# Substitutions in a minibinder against the ferric uptake regulation protein

The surface that this 64-residue binder covered on the ferric uptake regulation protein was largely helical, rich in phenylalanine and leucine, and bordered by loops with charged and polar side chains. All structures and outcomes here were computed, and none was measured at the bench.

Target sequence: MHCLVAEEHDSSASFETFYSHFQKITMRLKLRYSNRQEKLLKALFSSTAYLSAFEIQKVLKEVYHTRISLTHLYTLLAFLEKLDLLHVVITPSQNVKQYRLKRSFHQDHLVCIKCGSITPFYHPNIEKEQDEILLQHRFLGIHHTMILYGVCQRCHHE

Starting binder sequence: NSEEKRKEVIKEIFKVKEEYREEAKKRVKKAGGDEDKAQAIIEKYKFNFRIFLAMVLLALFFND

Structure prediction before any mutation:
């Protein structure tokens, strides 16, 4: 009965919907928005892969024609992480954070400590047990983050 | 006035949060008790609001 859910990504049409609503609010409130911030969010929204800050900087420069210092980029990524918008995985072999925008559906991750592969999964019975734990401790549940570290089949058998 | 603008932005954020919550309630009600549909609707609106919040806060704190 348990299953692993294959990764799905939101379409770029979904990003345009969010962006139009945001533009309406910023125009009404006379806020200025940064082209760099817009392109960062678009790059994260469009990516199906985990990217390091350096790789994000490269995508911004090469695909979106937008320059940003790594210092500035780290500040923006930390802010997005604090807002619970990013999946962040650390590759033990390289000690480098890798980032991906969260999806509209919940998922957890397996990380191979040998090759760094990241496999998303969703397991309904685990989710139920986590909810039961919160209830048993009389917590009002908000969210969770779960990363399982191990050695993938390829690395384990090769 | 930056301080006054920030207060106005925060007020608008809370208004939008309530609008998203009310729209989610309406959509859940129209789902007619289908728990899978209701959960997907709730998660979609929660996610949409978090993205909206991030964009507004970035504009407020990282773009003059």
């Amino acid at each position: 009965m348990h299953c692993l859910v294959a990764e799905e990504h939101d379409s770029s049409a979904s990003f345009e919907t969010f962006y139009s609503h945001f533009q309406k609010i910023t125009m009404r409130l006379k806020l200025r928005y940064s082209n760099r911030q817009e392109k960062l969010l678009k790059a994260l929204f469009s990516s199906t892969a985990y990217l390091s800050a350096f790789e994000i900087q490269k995508v911004l420069k090469e695909v979106y024609h937008t320059r940003i210092s790594l210092t500035h980029l780290y500040t923006l990524l930390a802010f997005l992480e604090k807002l619970d918008l990013l999946h962040v995985v650390i590759t033990p072999s390289q000690n480098v954070k890798q980032y991906r925008l969260k999806r509209s559906f919940h998922q957890d991750h397996l990380v191979c400590i040998k090759c760094g592969s990241i496999t998303p999964f969703y397991h309904p019975n685990i989710e139920k047990e986590q909810d039961e734990i919160l209830l048993q401790h009389r917590f009002l549940g908000i969210h969770h983050t779960m990363i399982l570290y191990g050695v993938c089949q390829r690395c384990h058998h090769e | 006035n930056s301080e006054e603008k920030r207060k106005e932005v925060i007020k608008e954020i809370f208004k939008v949060k309530e609008e998203y919550r009310e729209e989610a309630k309406k959509r859940v009600k129209k789902a007619g008790g289908d728990e899978d549909k209701a959960q997907a609707i709730i998660e979609k609106y929660k996610f949409n609001f978090r993205i909206f919040l991030a964009m507004v806060l970035l504009a407020l704190f990282f773009n003059d």

Each variant was built on and compared with the parent sequence, the best design up to that point. Substitutions always refer to the binder. The starting design had no reliably predicted position on the target.

Variant 1. F52I, V56L and L57F together left predicted binding about as it was. These exchanges among hydrophobic side chains in the binder's second helix gave no dependable placement, so there were no contacts to compare. The starting design remained the parent sequence.

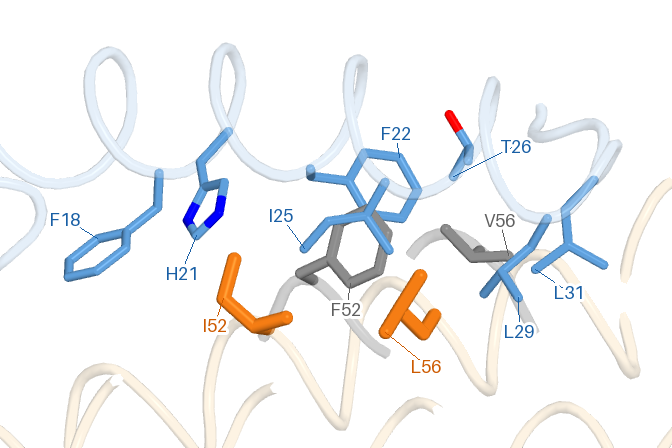
F52I and V56L near target F18, F22 and I25, with old side chains gray, new ones orange and target residues blue. Dashes in these pictures mark polar contacts in a single prediction; only those that persist from model to model count as bonds in the text.

Variant 2. The I51M and L57I variant was predicted to bind about as tightly as the parent sequence. Both substitutions kept the second helix hydrophobic, the binder's position stayed uncertain, and neither was kept.

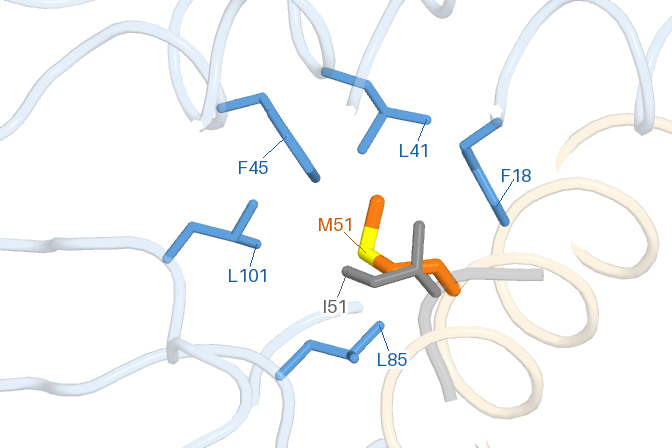
I51M with target F18, F45, L85 and L101.

Variant 3. After D64Q, the modelled interface was plausibly more stable. The binder now had a well-defined position, with its terminal Q64 lying against target L31 and hydrogen-bonding to the backbone of target R32. A neutral amide, which can donate as well as accept hydrogen bonds, probably suited this loop better than the shorter, charged aspartate. D64Q was carried forward.

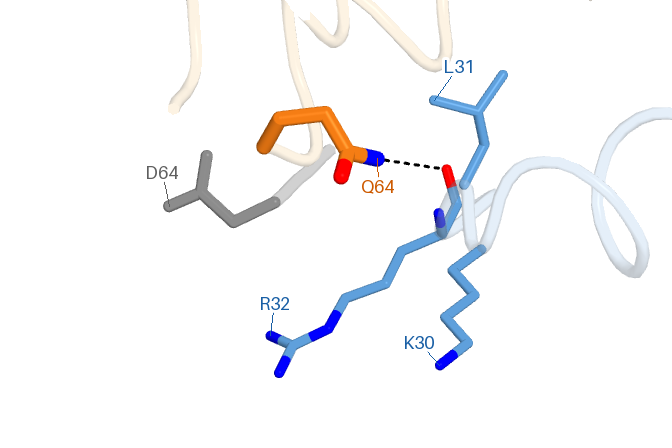
D64Q with target K30, L31 and R32.

Variant 4. With F47Y, predicted recognition of the target improved over the parent sequence. In the second helix, F47 had rested against target F18, F45, K102, R103 and S104. Tyrosine kept these contacts and added a hydrogen bond to the target K102 backbone, the likely source of the gain. F47Y joined the parent sequence.

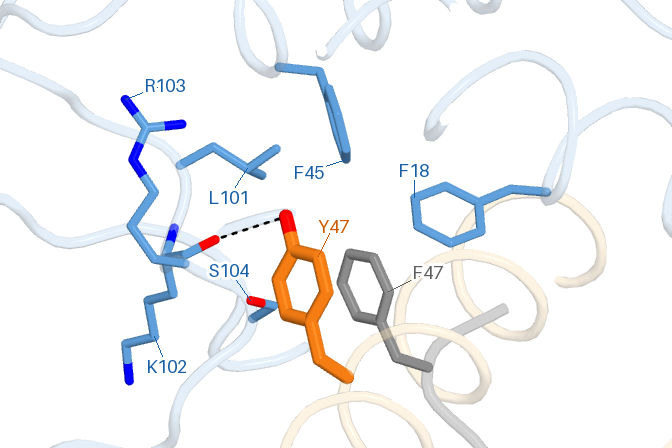
F47Y with target F18, F45 and K102 to S104.

Variant 5. F62L greatly weakened predicted binding. At the end of the second helix, F62 had covered target T75, L76 and F79, and with leucine the binder could no longer be placed reliably. This patch seemed to need a broad aromatic ring. The substitution was dropped.

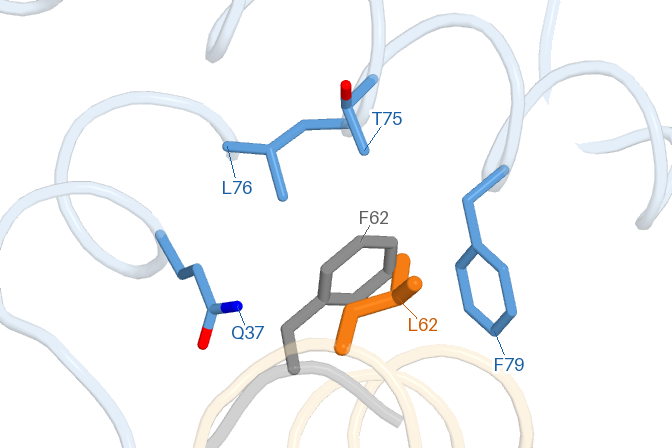
F62L with target T75, L76 and F79.

Variant 6. The E12P, E43T and N48S variant was expected to bind far less tightly, and was discarded. E12 had touched target I25 and formed a salt bridge with target R28, N48 had met target F18, and E43 had only grazed the target. No clear binding arrangement survived. Proline removed a charge and could have disrupted the first helix, but its share of the loss was not isolated.

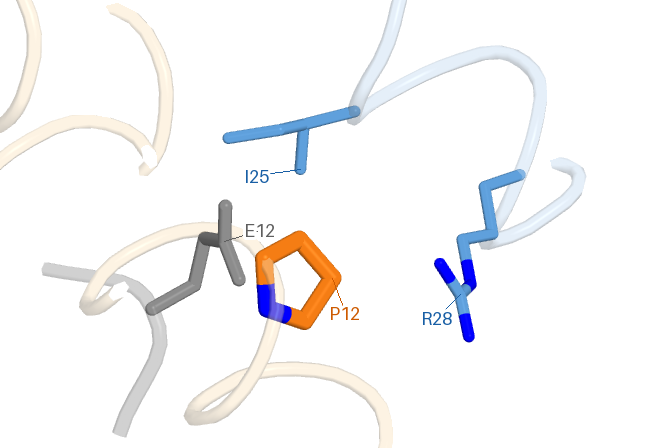
E12P with target I25 and R28.

Variant 7. After K44S, the predicted interface was less stable, so lysine stayed. K44, in the second helix, had just brushed target S104, and serine brushed target S14 and S104, which explained little. Farther along, binder L58 lost contact with target L41, and binder F62 with target L76. Serine's weaker preference for helices might have unsettled that packing.

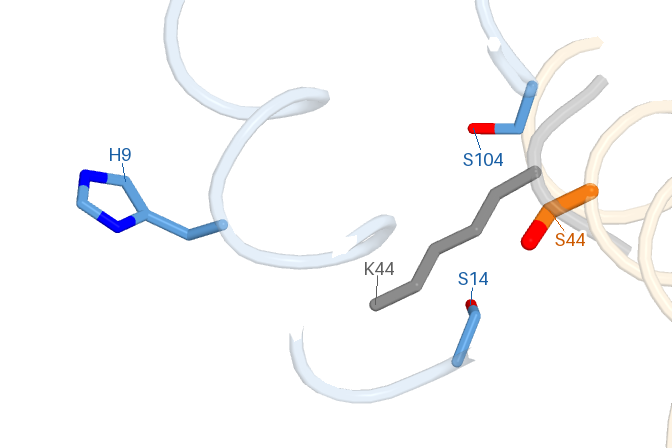
K44S with target S14 and S104.

Variant 8. With R50Q, modelled recognition was poorer than in the parent sequence, which was retained. From the second helix, R50 had formed a salt bridge and a backbone hydrogen bond with target D84 and leaned on target L85. Glutamine left the binder's position uncertain, suggesting that arginine's reach and charge outweighed any repulsion from nearby target K102.

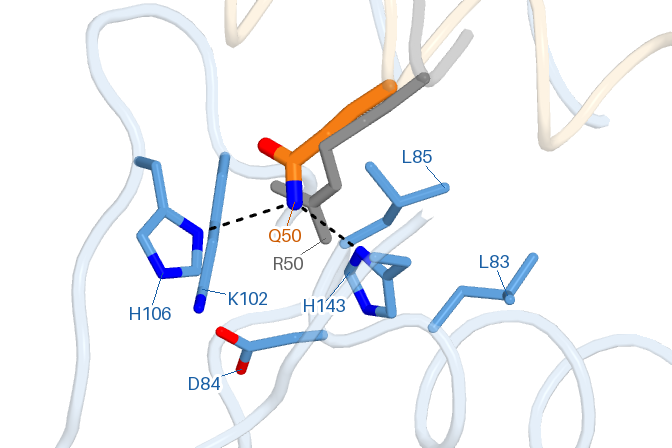
R50Q with target D84, L85 and K102.

Variant 9. L58I sharply weakened predicted binding and was rejected. L58, in the second helix, had contacted target L41 and F79, whereas isoleucine gave no trustworthy placement. The two are isomers, so shape was the probable cause: isoleucine branches next to the backbone, which may have fitted this site poorly.

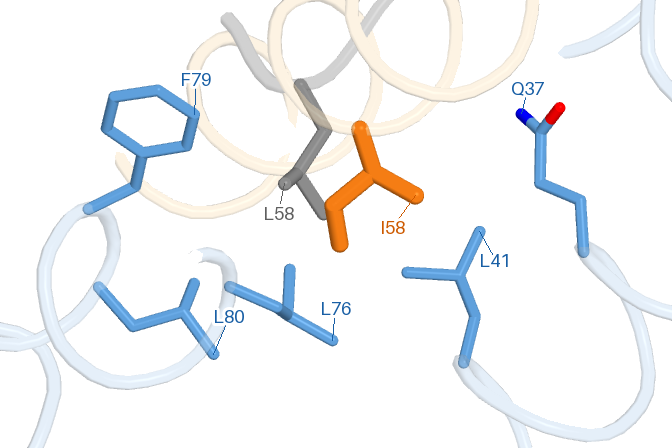
L58I with target L41, F79 and L80.

Variant 10. Taken alone, F61Y was predicted to bind far less tightly than the parent sequence, and was not kept. F61 had lain against target F79, and adding a hydroxyl cost the binder its defined position. Unlike at position 47, that polar group may have found no suitable partner.

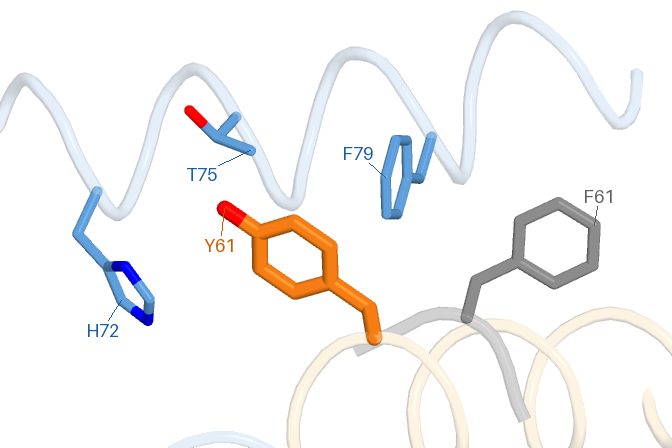
F61Y with target H72, T75 and F79.

Variant 11. After Y20F, F62L and N63P, the modelled interface was less stable, and the parent sequence stood. Y20, in the first helix, had hydrogen-bonded to target H21. N63, in the tail, had lain along target R32 to S34 and hydrogen-bonded to target Q37. Both polar groups went along with the F62 ring, leaving no reliable placement. Since F62L was harmful alone, the other two could not be judged.

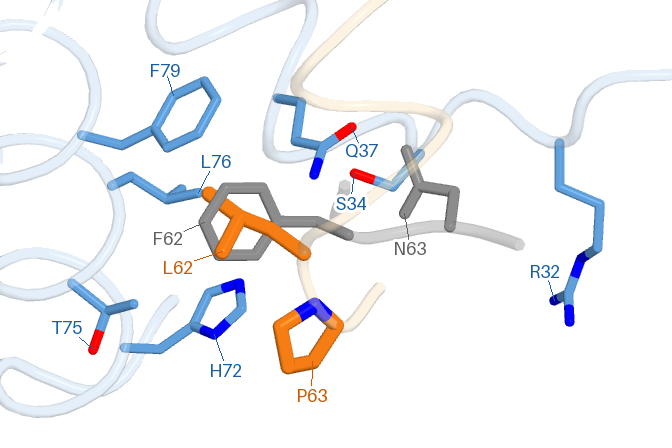
F62L and N63P with target R32, Q37 and F79.

Variant 12. With I51Y, L58M and F62L, predicted recognition was poorer, and the set was discarded. I51 had touched target F18, and L58 target L41 and F79, but the variant could not be positioned with confidence. F62L again offered a sufficient explanation, leaving the effects of its companions unknown.

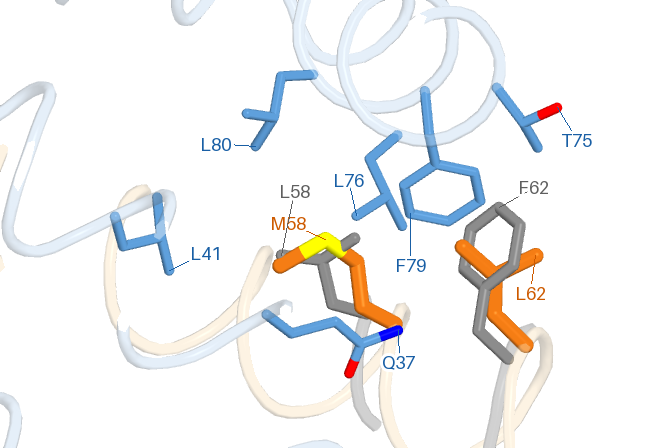
L58M and F62L with target L41, L76 and F79.

Variant 13. F14R, I42R and M55L together strengthened predicted binding, and all were carried forward. In the second helix, L55 kept methionine's contacts with target F18, Y19 and F22 and added target L41. Neither arginine touched the target consistently, although binder F14 had met target L140. Elsewhere, binder E12 gained packing against target R28 and binder L58 against target Q37, while binder N63 traded its hydrogen bond to target Q37 for one to the target S34 backbone. A snugger fit at position 55 was plausible but not tested separately.

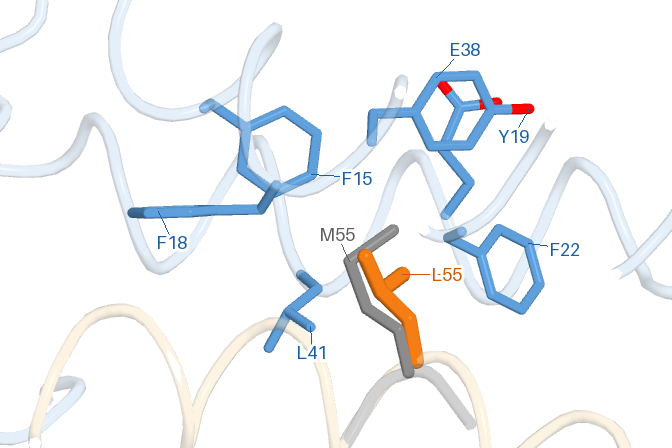
M55L with target F18, Y19, F22 and L41.

Variant 14. The Y45D and F62V variant was expected to bind far less tightly and was dropped. Binder Y45 had made no lasting target contact, while F62 had covered target T75, L76 and F79. The defined position vanished again, consistent with valine being too small for that patch, though aspartate could also have destabilized the second helix.

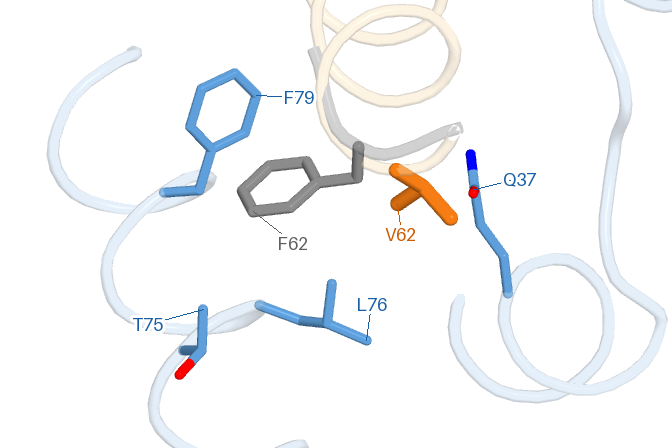
F62V with target T75, L76 and F79.

Variant 15. After I51Y and L58M, the predicted interface was far more stable, and this became the parent sequence. Y51 kept isoleucine's contacts with target F18 and L101, added target F45 and L85, and hydrogen-bonded to the target K102 backbone. Binder Y47 gave up its own F45 contact and K102 bond. The unbranched M58 reached target L80 as well as Q37 and F79, and binder N63 regained its bond to target Q37. Fuller packing at both positions probably helped, though the credit could not be divided. The contrast with variant 12 pointed again to F62, although the parent sequence had also changed in between.

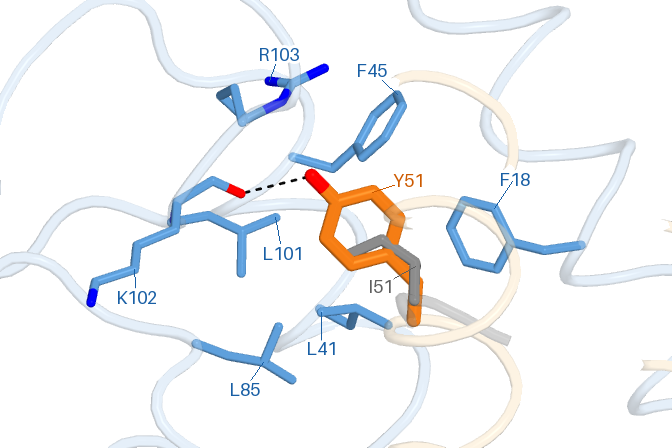
I51Y with target F18, F45, L85, L101 and K102.

Variant 16. With Y20H, N48W and F52V, modelled recognition was far poorer, and none was kept. H20 still touched target H21 but lost tyrosine's hydrogen bond to it and the contact with target F18. W48 added target S14 and T17 to F18. V52 met only target F18, where phenylalanine had covered target H21, F22 and I25. Binder K5, L55 and M58 also lost contacts, while binder K44 and V56 gained some. Shrinking two aromatic side chains may have cost more than the new contacts repaid.

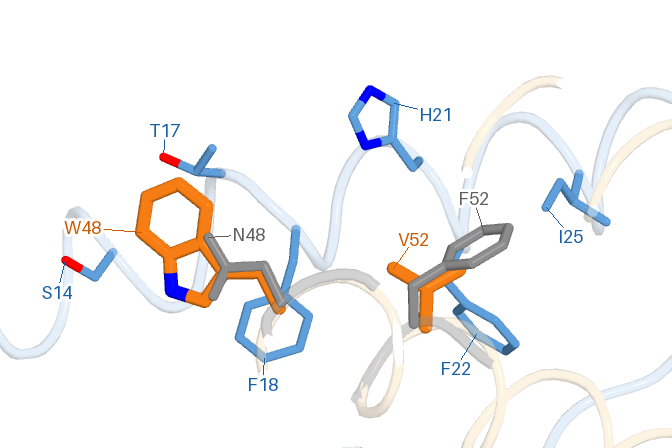
F52V and N48W with target S14, F18, F22 and I25.

Variant 17. Y47R greatly weakened predicted binding and was rejected. Y47 had rested along target K102, R103 and S104; arginine kept only S104 and hydrogen-bonded to target S14. Binder K44 gained a salt bridge with target D10, while binder N63 lost its bond to the target S34 backbone. A positive charge probably suited this basic loop less well than either aromatic ring had.

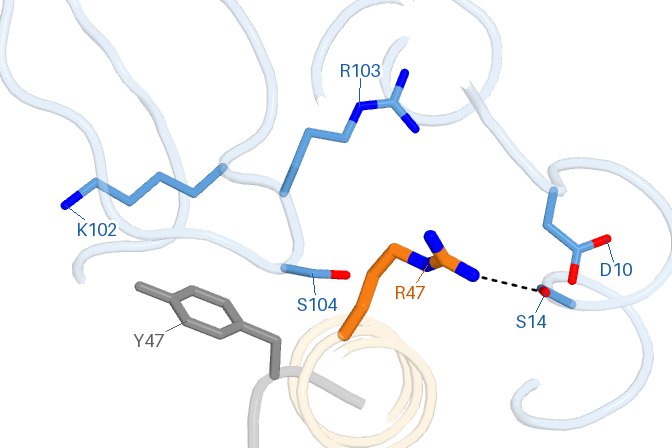
Y47R with target S14, K102, R103 and S104.

The best design overall was variant 15, carrying F14R, I42R, F47Y, I51Y, M55L, L58M and D64Q. It had a confidently modelled interface and was predicted to bind far better than the starting design.

Final binder sequence: NSEEKRKEVIKEIRKVKEEYREEAKKRVKKAGGDEDKAQAIREKYKYNFRYFLALVLMALFFNQ

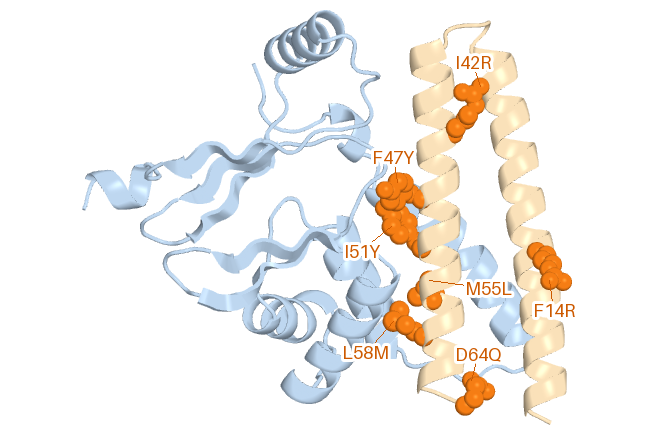
The final complex, with the target pale blue, the binder pale orange and side chains that differ from the start as orange spheres.

The predictions favored a binder whose second helix carried most of the interface through large hydrophobic side chains. F52 and L55 covered the region around target F22, while M58, F61 and F62 surrounded target F79. Tyrosines at 47 and 51 suited the edge near target K102, where a hydroxyl could reach the backbone. Polar contacts held the margins: R50 at target D84, E12 at target R28, Y20 at target H21, and the N63 and Q64 amides along the target R32 loop. Single substitutions argued against leucine at 62, a hydroxyl at 61, isoleucine at 58, arginine at 47, glutamine at 50, serine at 44 and aspartate at 64. Proline at 12 and smaller side chains at 20 and 52 also looked worth avoiding, although they were tried only in combinations.